# Reading a Nanobody Interface on a PIN-Family Toxin, One Substitution at a Time

An aspartate stands out on this target: an acidic side chain with arginines and a lysine as near neighbors. In the starting design, a nanobody arginine pairs with it, while the rest of the nanobody's contacts spread over small hydrophobic residues, exposed backbone and a tyrosine near the target's first residue.

The target is a putative toxin-antitoxin system toxin component of the PIN family, from Acidobacteriota. PIN domains are best known as RNA-cutting enzymes.

Target sequence: MSAQEKYRAVFDCNVLVVAAARDKSHARACLRLAEFGYIELFVSRASLEELEDVLNRPGLRKFFPTLTDEVVQAFLIRLRETARFVRKVPKRFSYARDVDDEQYVDLAAAVDAHFIISRDKDLLSLNKGHTTECKEFRQRFRPLRVIEPLDFLREVAAVRNLSVAELRTELEQH

Starting nanobody: DVQLVESGGGLVQPGGSLRLSCAASESTLYLYAMAWYRQGPGEQRELVAVITTYDTTNYADSVKGRFTISRDNAKNMVYLLMSNLRPEDTAVYYCNRIDYGPWGQGTQVTVSS

Computed backbone of the complex, before any changes:
């Protein structure tokens, strides 16, 4: 990857929920990378609809009381202003273990993403699992990787010749 | 989680060359940005070189133009080629994921006439 190109990333729903709910989380810091223009973040209609649905669930609001109506609406507005919207996402991948997460692989393929950012064990298992679907993922979508938020921060810090702590300090200055 | 074993150190004269190797116990090394660090006597461990999962590299100013980090994902290896070595490069060299806690034994590089 040239020094002039940015990482292209897709975040799963849980990463976006944590970014909305927890100010000091690694997920929030990953979203701040997109807000600063250090990476390109992509979303689809399906991923935005799932996110909005999840953020409005009473059970989630009870678990994260910081997610008031005002916070959720402001977050969704900022996300739409920050992320690049992808209108057409062809079906490319089947994953019976986790049908709801197929959309993130399809989106990542459509935009030639470098990373899907996730803490979900089923998505993470695509990198090294032994099932037919995991092997297909690695063969068809190389070099796409699924990594956790902290590892994504490490990756971006390395590109920028910073420690993760220095990167986080930089992201807090705006 | 990942066991990392550094090797390839030794005694070399100023101006000499060495290649350090880092072997990982698991085939998942390709998922991570990797780095070489070094620690001289009485000094803090310092970052020397990094390589991202997409092969972008960065170096400490003190080693630019002399050291080259590389990786071979098929062999699950990371390397540091050191050229034009100086006495101040004397240190124990460590391979690790960037900003990750557990450290291996390292490999000693000594540059002496």
């Amino acid at each position: 990857m040239s020094a002039q190109e940015k990482y292209r990333a897709v975040f799963d729903c849980n990463v976006l929920v944590v970014a909305a709910a927890r100010d000091k989380s690694h997920a929030r810091a990953c979203l701040r990378l997109a807000e600063f223009g250090y990476i390109e973040l992509f979303v689809s209609r399906a991923s935005l609809e799932e996110l909005e649905d999840v953020l409005n669930r009473p059970g989630l609001r009870k678990f994260f009381p910081t997610l008031t109506d005002e916070v959720v609406q402001a977050f969704l507005i900022r996300l739409r202003e920050t992320a690049r919207f992808v209108r057409k996402v062809p079906k490319r991948f089947s994953y019976a273990r986790d049908v709801d997460d197929e959309q993130y692989v399809d989106l990542a393929a459509a935009v030639d993403a470098h990373f899907i950012i996730s803490r979900d064990k089923d998505l993470l298992s695509l990198n090294k699992g032994h099932t037919t679907e995991c092997k297909e993922f690695r063969q068809r979508f190389r070099p796409l990787r699924v990594i956790e938020p902290l590892d994504f921060l490490r990756e971006v810090a390395a590109v920028r010749n910073l420690s993760v702590a220095e990167l986080r300090t930089e992201l807090e200055q705006h | 989680d990942v066991q990392l074993v550094e090797s390839g150190g030794g005694l070399v004269q100023p101006g000499g060359s060495l290649r350090l190797s880092c072997a990982a116990s698991e085939s998942t090394l390709y998922l991570y940005a990797m780095a070489w660090y070094r620690q001289g006597p009485g000094e803090q461990r310092e970052l020397v070189a990094v390589i991202t999962t997409y092969d972008t590299t960065n170096y400490a100013d003190s080693v630019k133009g002399r050291f080259t980090i590389s990786r071979d994902n098929a062999k699950n290896m990371v390397y540091l080629l050191m050229s034009n070595l100086r006495p101040e490069d004397t240190a124990v060299y460590y391979c690790n994921r960037i900003d990750y806690g557990p450290w291996g034994q390292g490999t000693q590089v000594t540059v002496s006439s």

Both chains are numbered sequentially from their first residue, so nanobody positions here may differ from standard antibody schemes. The aspartate is target Asp151, and its partner is nanobody Arg97.

The structures and the binding outcomes below all come from computation; nothing here has been measured in a laboratory. Each mutant is compared with the running best. A mutant predicted to be better becomes the new running best; otherwise the design stays as it was.

## 1. T56I

What happens when a small polar residue in CDR2 becomes a larger hydrophobic one? Nanobody Thr56 sits at the edge of the interface, where it only grazes target Met1. T56I replaces it with isoleucine.

The mutant is superior by the score and becomes the running best. In the model, Ile56 now rests against target Tyr7 and Val159. A likely reason is that a larger, greasier side chain covers hydrophobic surface that threonine leaves open.

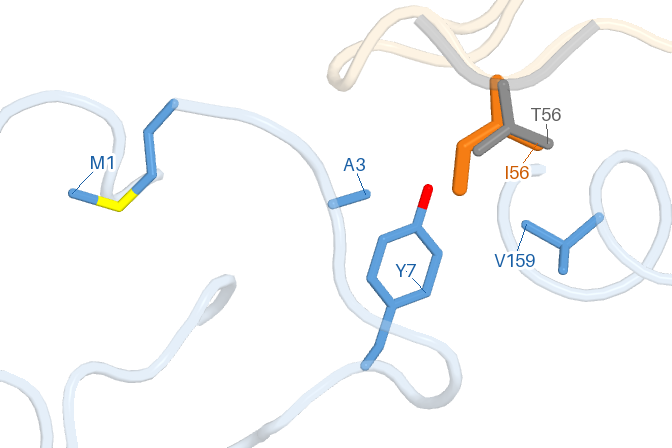
Close-up of T56I, with the old side chain gray, the new one orange, and target residues Met1, Ala3, Tyr7 and Val159 blue. These views use one predicted model apiece and draw its polar contacts as dashes; the text goes by what most predictions agree on, which may be fewer bonds.

## 2. Y54T

How much of the tyrosine at position 54 does the interface use? In CDR2, nanobody Tyr54 lies against target Tyr7, His114, Phe115 and Pro143, and its side chain hydrogen-bonds to the backbone of His114 and Pro143. Y54T puts a much smaller side chain there, one that still carries a hydroxyl.

This substitution is predicted to impair binding, and the running best is unchanged. Thr54 keeps contact with target Tyr7 and gains a hydrogen bond to it, but everything else Tyr54 touched is gone. Threonine is probably too small to cover the same ground.

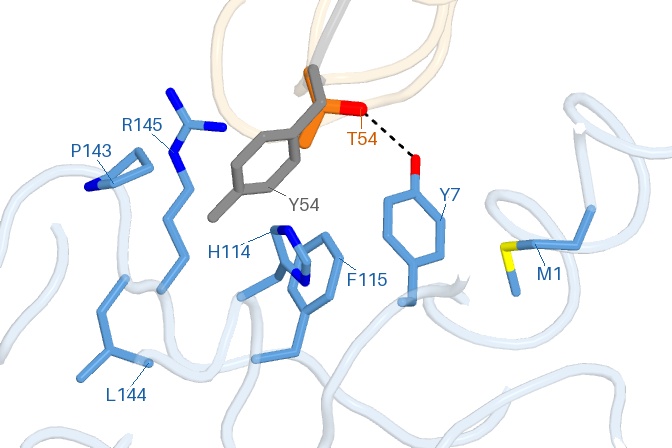
Close-up of Y54T beside target residues Met1, Tyr7, His114, Phe115, Pro143, Leu144 and Arg145.

## 3. D99I

Can a hydrophobic residue stand in for the aspartate in CDR3? Nanobody Asp99 makes a backbone hydrogen bond to target Arg154, while its side chain contacts target Val164 and hydrogen-bonds to that residue's backbone. D99I keeps some bulk and removes the charge.

By the score the mutant is far inferior, so it is not carried forward. Ile99 retains the backbone hydrogen bond to Arg154 and still touches Val164. What disappears is the side-chain hydrogen bond to the Val164 backbone, which isoleucine cannot make, and that loss is the likeliest explanation.

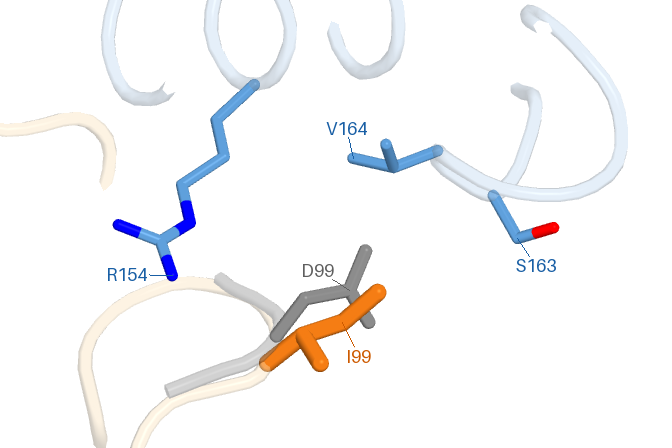
Close-up of D99I near target residues Arg154, Ser163 and Val164.

## 4. I98Y

Would an aromatic residue suit the neighboring CDR3 position? Nanobody Ile98 sits against target Ala158, and its backbone hydrogen-bonds to target Arg154. I98Y brings in a ring and a hydroxyl.

The mutant is predicted to improve binding and takes over as the running best. Tyr98 keeps the backbone bond to Arg154, touches both Ala157 and Ala158, and adds a side-chain hydrogen bond to the backbone of target Leu162. Elsewhere, nanobody Thr53 and Tyr54 gain contacts with target Arg145, while nanobody Val50 loses Ala158 and Ile56 loses Tyr7. Tyrosine plausibly helps because it offers both a broad hydrophobic face and a polar group.

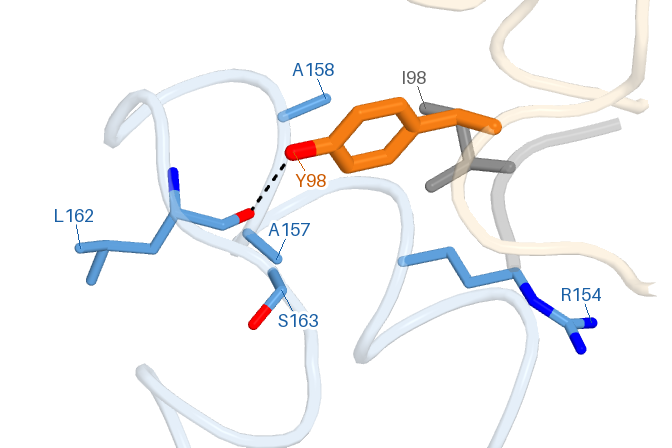
Close-up of I98Y with target residues Arg154, Ala157, Ala158, Leu162 and Ser163.

## 5. T52F

Is there room for a large ring at position 52? In the running best, nanobody Thr52, in CDR2, hydrogen-bonds to target Tyr7 and sits against target Ala158. T52F swaps this compact polar residue for a bulky aromatic one.

Binding is predicted to be greatly impaired, and the design stays as it was. The modelling does not settle on a trustworthy placement for this mutant, so its contacts cannot be read. Size is a reasonable suspect, since phenylalanine is much larger than threonine, and it also lacks the hydroxyl.

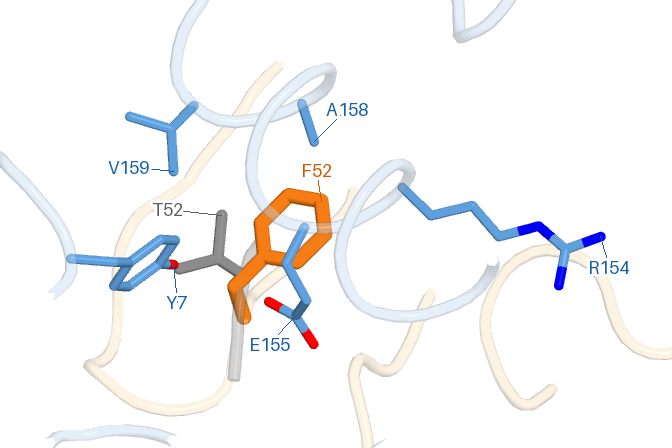
Close-up of T52F around target residues Tyr7, Arg154, Glu155, Ala158 and Val159.

## 6. T28I

Does the edge of CDR1 care about polarity? Nanobody Thr28 rests against target Lys128, a charged residue. T28I trades its hydroxyl for a larger hydrophobic side chain.

The score hardly distinguishes this mutant from the running best, which is kept. Ile28 has only a marginal contact with Lys128. Since most of the contact goes without a visible cost, this position probably contributes little to the predicted binding.

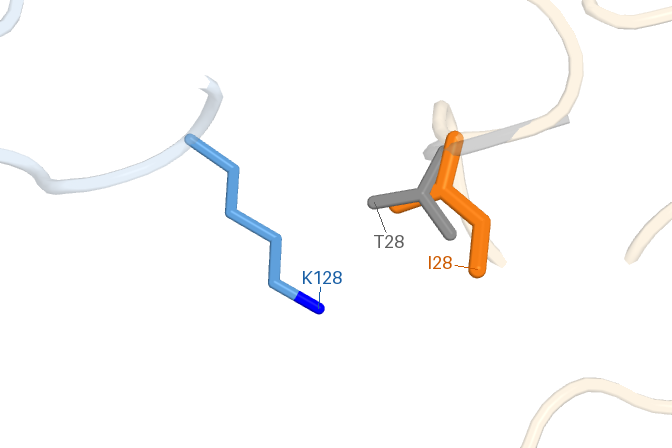
Close-up of T28I beside target residue Lys128.

## 7. L31N

What if a hydrophobic CDR1 residue turns polar? Nanobody Leu31 touches target Asn127 and Arg145. L31N is similar in size but has an amide in place of the greasy end.

The two designs come out about level by the score, and the running best stays. Asn31 holds on to Asn127 but lets go of Arg145. Nearby, nanobody Thr28 loses Lys128 and the Tyr30 side chain loses its hydrogen bond to the Asn127 backbone, while nanobody Ala33 gains a backbone hydrogen bond to target Glu155 and Val50 meets Ala158. These gains and losses may roughly cancel.

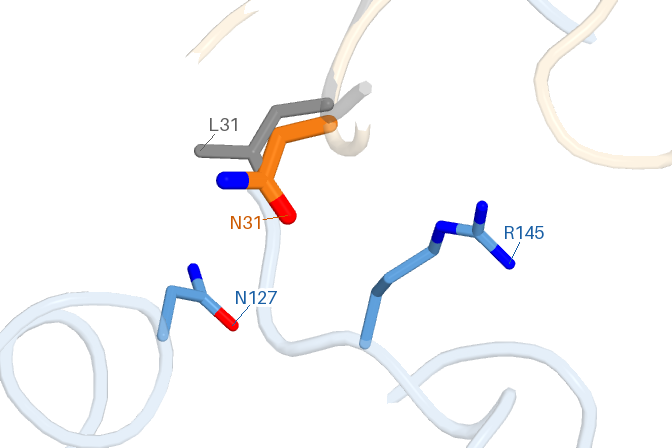
Close-up of L31N with target residues Asn127 and Arg145.

## 8. Y98Q

Is hydrogen bonding alone enough at position 98? Nanobody Tyr98 covers target Ala157 and Ala158, its side chain bonds to the Leu162 backbone, and its own backbone bonds to Arg154. Y98Q keeps a polar side chain but removes the ring.

The mutant is inferior by the score, and Tyr98 remains. Gln98 turns to target Arg154, touching it and hydrogen-bonding to its backbone through both side chain and backbone. Contact with the two alanines and Leu162 is lost, as are several nanobody contacts with Arg145, though Val50 gains Ala158. Glutamine probably cannot replace the hydrophobic cover of an aromatic ring.

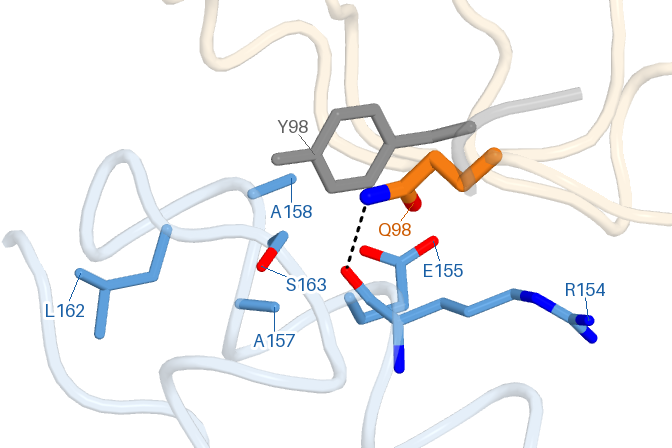
Close-up of Y98Q among target residues Arg154, Glu155, Ala157, Ala158, Leu162 and Ser163.

## 9. T52L

Could a hydrophobic residue smaller than phenylalanine fit at position 52? Nanobody Thr52 is still bonded to target Tyr7 and resting on Ala158. T52L offers a flexible aliphatic side chain.

Here too the predicted loss of binding is large, and the running best is retained. Leu52 actually touches more of the target, reaching Glu155, Ala158 and Val159, and nanobody Tyr100 gains Arg154. Yet the hydrogen bond to Tyr7 is gone, and nanobody Asn58 loses its bond to the Val159 backbone. Leucine's inability to hydrogen-bond is a likely part of the cause, though the contacts do not fully account for so large a drop.

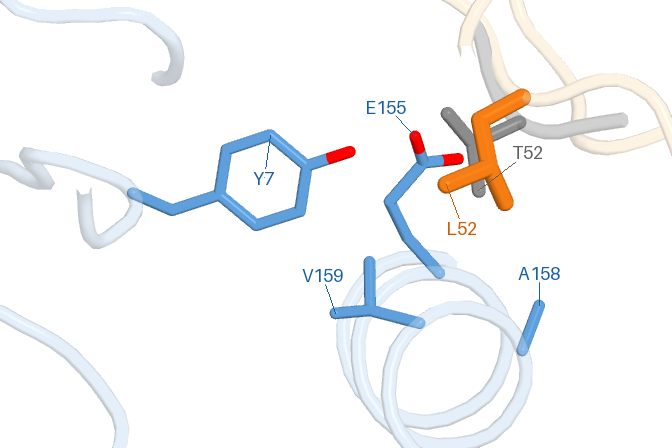
Close-up of T52L near target residues Tyr7, Glu155, Ala158 and Val159.

## 10. T53E

How does an acidic side chain fare between an arginine and a glutamate? Nanobody Thr53 touches target Arg145 and Glu155, makes backbone hydrogen bonds to both, and adds a side-chain hydrogen bond to Glu155. T53E introduces a negative charge at this spot.

The mutant falls far behind by the score and is set aside. No reliable arrangement of the complex emerges, so the new contacts are unknown. Repulsion between the new glutamate and target Glu155 is a plausible cause, one that nearby Arg145 evidently does not offset.

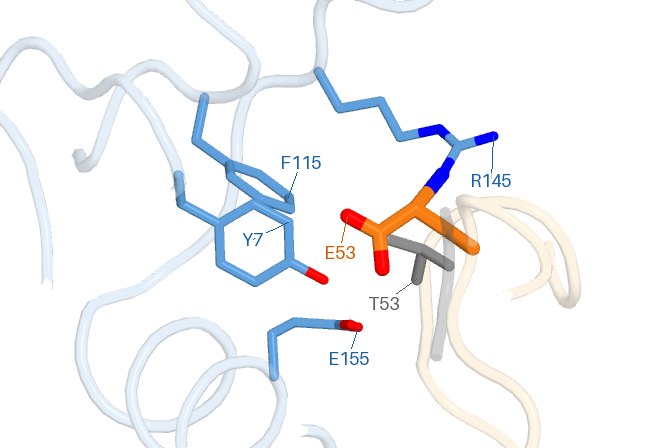
Close-up of T53E with target residues Tyr7, Phe115, Arg145 and Glu155.

## 11. Y54K

Can a long, charged side chain do the work of Tyr54? In the running best, this nanobody tyrosine touches target Tyr7, His114, Phe115, Pro143 and Arg145, and its side chain hydrogen-bonds to Arg145 and to the backbone of His114 and Pro143. Y54K replaces the ring with a positively charged chain.

A large loss of binding is predicted, and Tyr54 stays. Lys54 touches only Tyr7 and His114, and none of the tyrosine's hydrogen bonds survive. Nanobody Thr52 also loses its bond to Tyr7, and Thr53 its backbone bond to Arg145. Placing a positive charge near target Arg145 probably adds to the cost of losing the ring.

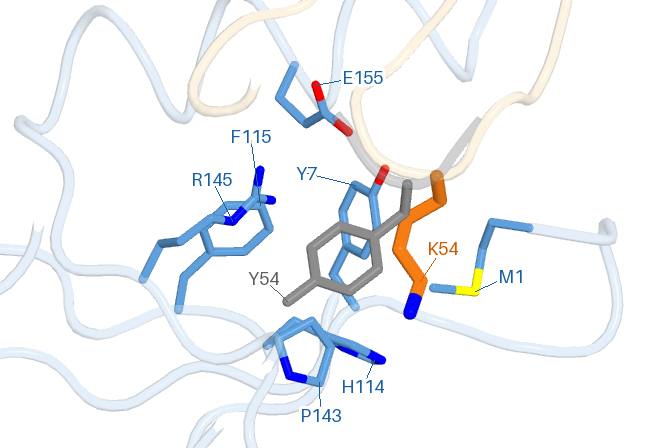
Close-up of Y54K around target residues Met1, Tyr7, His114, Phe115, Pro143, Arg145 and Glu155.

## 12. Y98H

What about a smaller aromatic residue at position 98? Nanobody Tyr98 still spans target Ala157 and Ala158, with hydrogen bonds to Arg154 and the Leu162 backbone. Y98H keeps a ring that can also hydrogen-bond.

Neither design has a clear edge by the score, so the running best holds. His98 keeps both alanines and the side-chain bond to the Leu162 backbone. It loses the backbone bond to Arg154 but touches that residue, while nanobody Val50 gains Ala158 and Tyr100 gains Arg154. Histidine seems to share the useful features of tyrosine here: an aromatic ring with polar atoms.

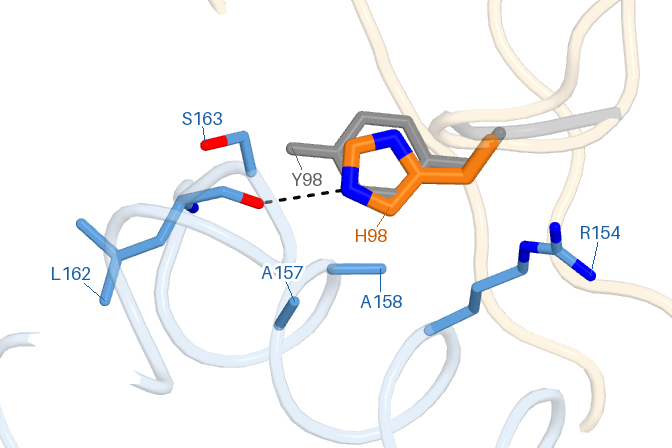
Close-up of Y98H with target residues Arg154, Ala157, Ala158, Leu162 and Ser163.

## 13. R97E

What does reversing the charge opposite Asp151 do? Nanobody Arg97, in CDR3, forms a salt bridge with target Asp151, although it also sits close to target Arg154, which carries the same charge. R97E would remove that clash and the salt bridge together.

The result is far inferior by the score, and Arg97 is kept. Glu97 has only a slight contact with Arg154, though nanobody Tyr100 now touches that residue. The likely problem is electrostatic: an attractive pair with Asp151 has been replaced by two negative charges.

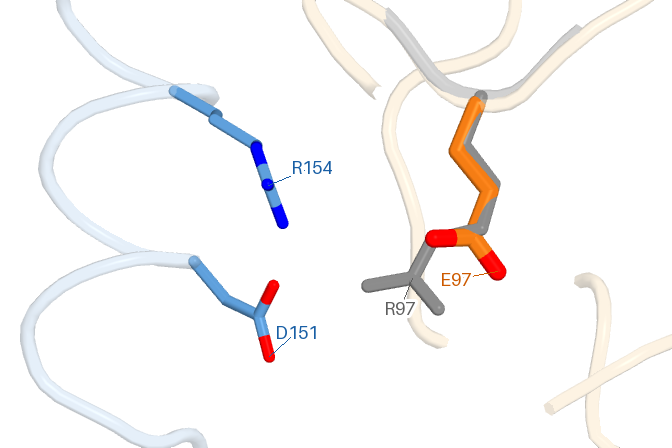
Close-up of R97E between target residues Asp151 and Arg154.

## 14. Y54L

Is hydrophobic bulk without a ring sufficient at position 54? Nanobody Tyr54 still has its broad contact with target Tyr7, His114, Phe115, Pro143 and Arg145, along with three side-chain hydrogen bonds. Y54L retains only greasy bulk.

The substitution is predicted to impair binding severely and is not adopted. Leu54 still reaches Tyr7, His114 and Pro143, but it misses Phe115 and Arg145 and cannot hydrogen-bond. Nanobody Thr53 also loses its contacts with Arg145. The missing polar group is a probable contributor.

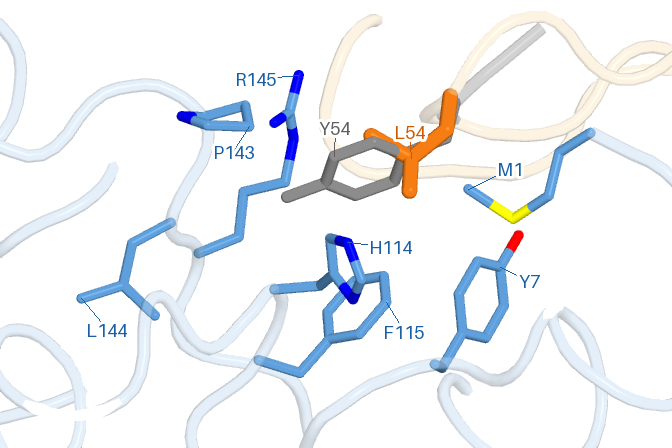
Close-up of Y54L beside target residues Met1, Tyr7, His114, Phe115, Pro143, Leu144 and Arg145.

## 15. Y54I

Does a branched aliphatic side chain change the picture? The same nanobody tyrosine, with the same contacts, is replaced in Y54I by isoleucine.

The mutant is inferior by the score, and the running best survives. Ile54 touches only target Tyr7, and nanobody Thr53 loses its backbone bond to Arg145. As with leucine, the hydrogen bonds cannot be replaced. The contacts do not explain why isoleucine, which touches less, is predicted to fall less far than leucine.

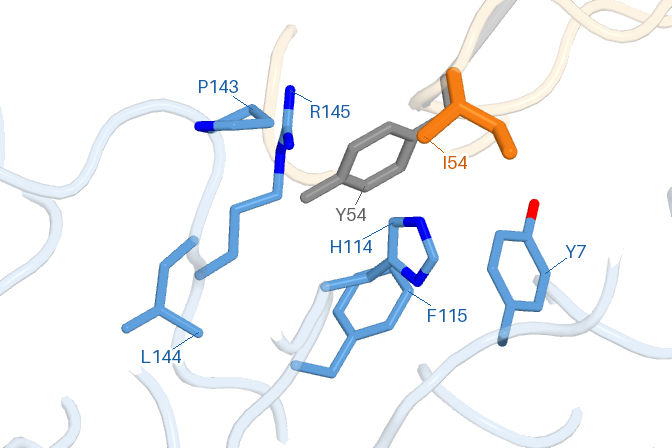
Close-up of Y54I with target residues Tyr7, His114, Phe115, Pro143, Leu144 and Arg145.

## 16. I56F

Would a ring serve position 56 better than an aliphatic side chain? Nanobody Ile56 currently touches target Met1 and Val159. I56F enlarges it while keeping it hydrophobic.

The score shows no meaningful difference, and isoleucine stays. Phe56 keeps Val159 but loses Met1, while nanobody Tyr54 gains a backbone-to-backbone hydrogen bond with Met1. Both side chains are hydrophobic, which may be what matters most here.

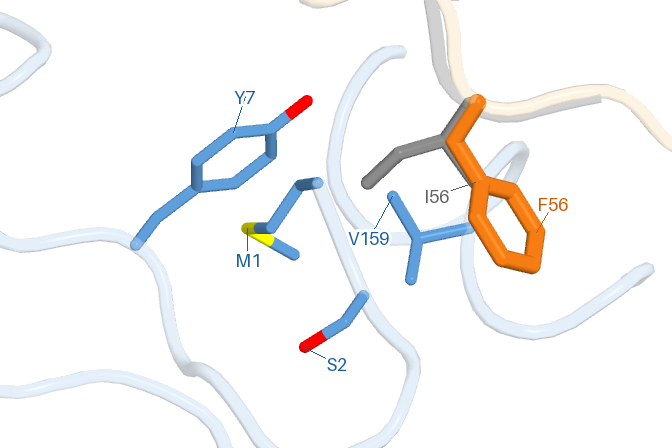
Close-up of I56F near target residues Met1, Ser2, Tyr7 and Val159.

## The design that comes out ahead

The overall best is the starting nanobody carrying T56I + I98Y. It is far superior to the start by the score, and its modelled interface is a confident one. I98Y was tried only with T56I already present, so its effect on its own is unknown.

Final nanobody: DVQLVESGGGLVQPGGSLRLSCAASESTLYLYAMAWYRQGPGEQRELVAVITTYDITNYADSVKGRFTISRDNAKNMVYLLMSNLRPEDTAVYYCNRYDYGPWGQGTQVTVSS

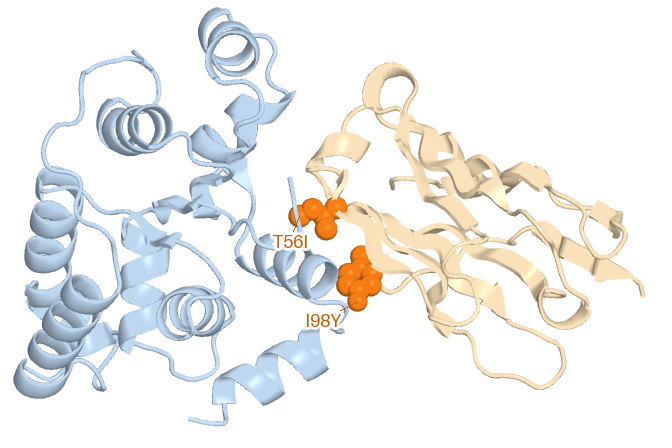
The whole final complex, with the target pale blue, the nanobody pale orange, and the changed side chains at positions 56 and 98 as orange spheres.

## What this target wants from a binder

The predictions favor a tyrosine at nanobody position 54, where it combines an aromatic face with hydrogen bonds to the target's His114, Pro143 and Arg145. Threonine, lysine, leucine and isoleucine all fare worse there. Position 98 favors an aromatic side chain that can also hydrogen-bond: tyrosine and histidine score alike, while isoleucine and glutamine, each with only one of those traits, trail tyrosine.

Charge matters near target Asp151 and Glu155. The predictions favor a positive residue at position 97, facing Asp151, and disfavor a glutamate at 97 or 53. At position 99, an aspartate that can bond to the Val164 backbone is preferred over isoleucine, the only alternative tried.

Position 52 appears to need something small and polar, close to target Tyr7 and Ala158; both larger hydrophobic residues are predicted to be costly. Position 56, by contrast, favors a hydrophobic side chain, with isoleucine ahead of threonine and level with phenylalanine. Positions 28 and 31 look tolerant of the single change tried at each. Nanobody Tyr30, Tyr32 and Asn58 also contact the target in the model, but they were never varied, so their importance remains open.

The broader lesson is to match each side chain to its surroundings: rings with polar groups where hydrophobic surface meets exposed backbone, opposite charges where the target is charged, and compact polar residues where a hydrogen bond matters more than bulk. More contact is not always better, as leucine at position 52 shows. All of this describes what the predictions favor, and whether any of these nanobodies binds remains to be tested.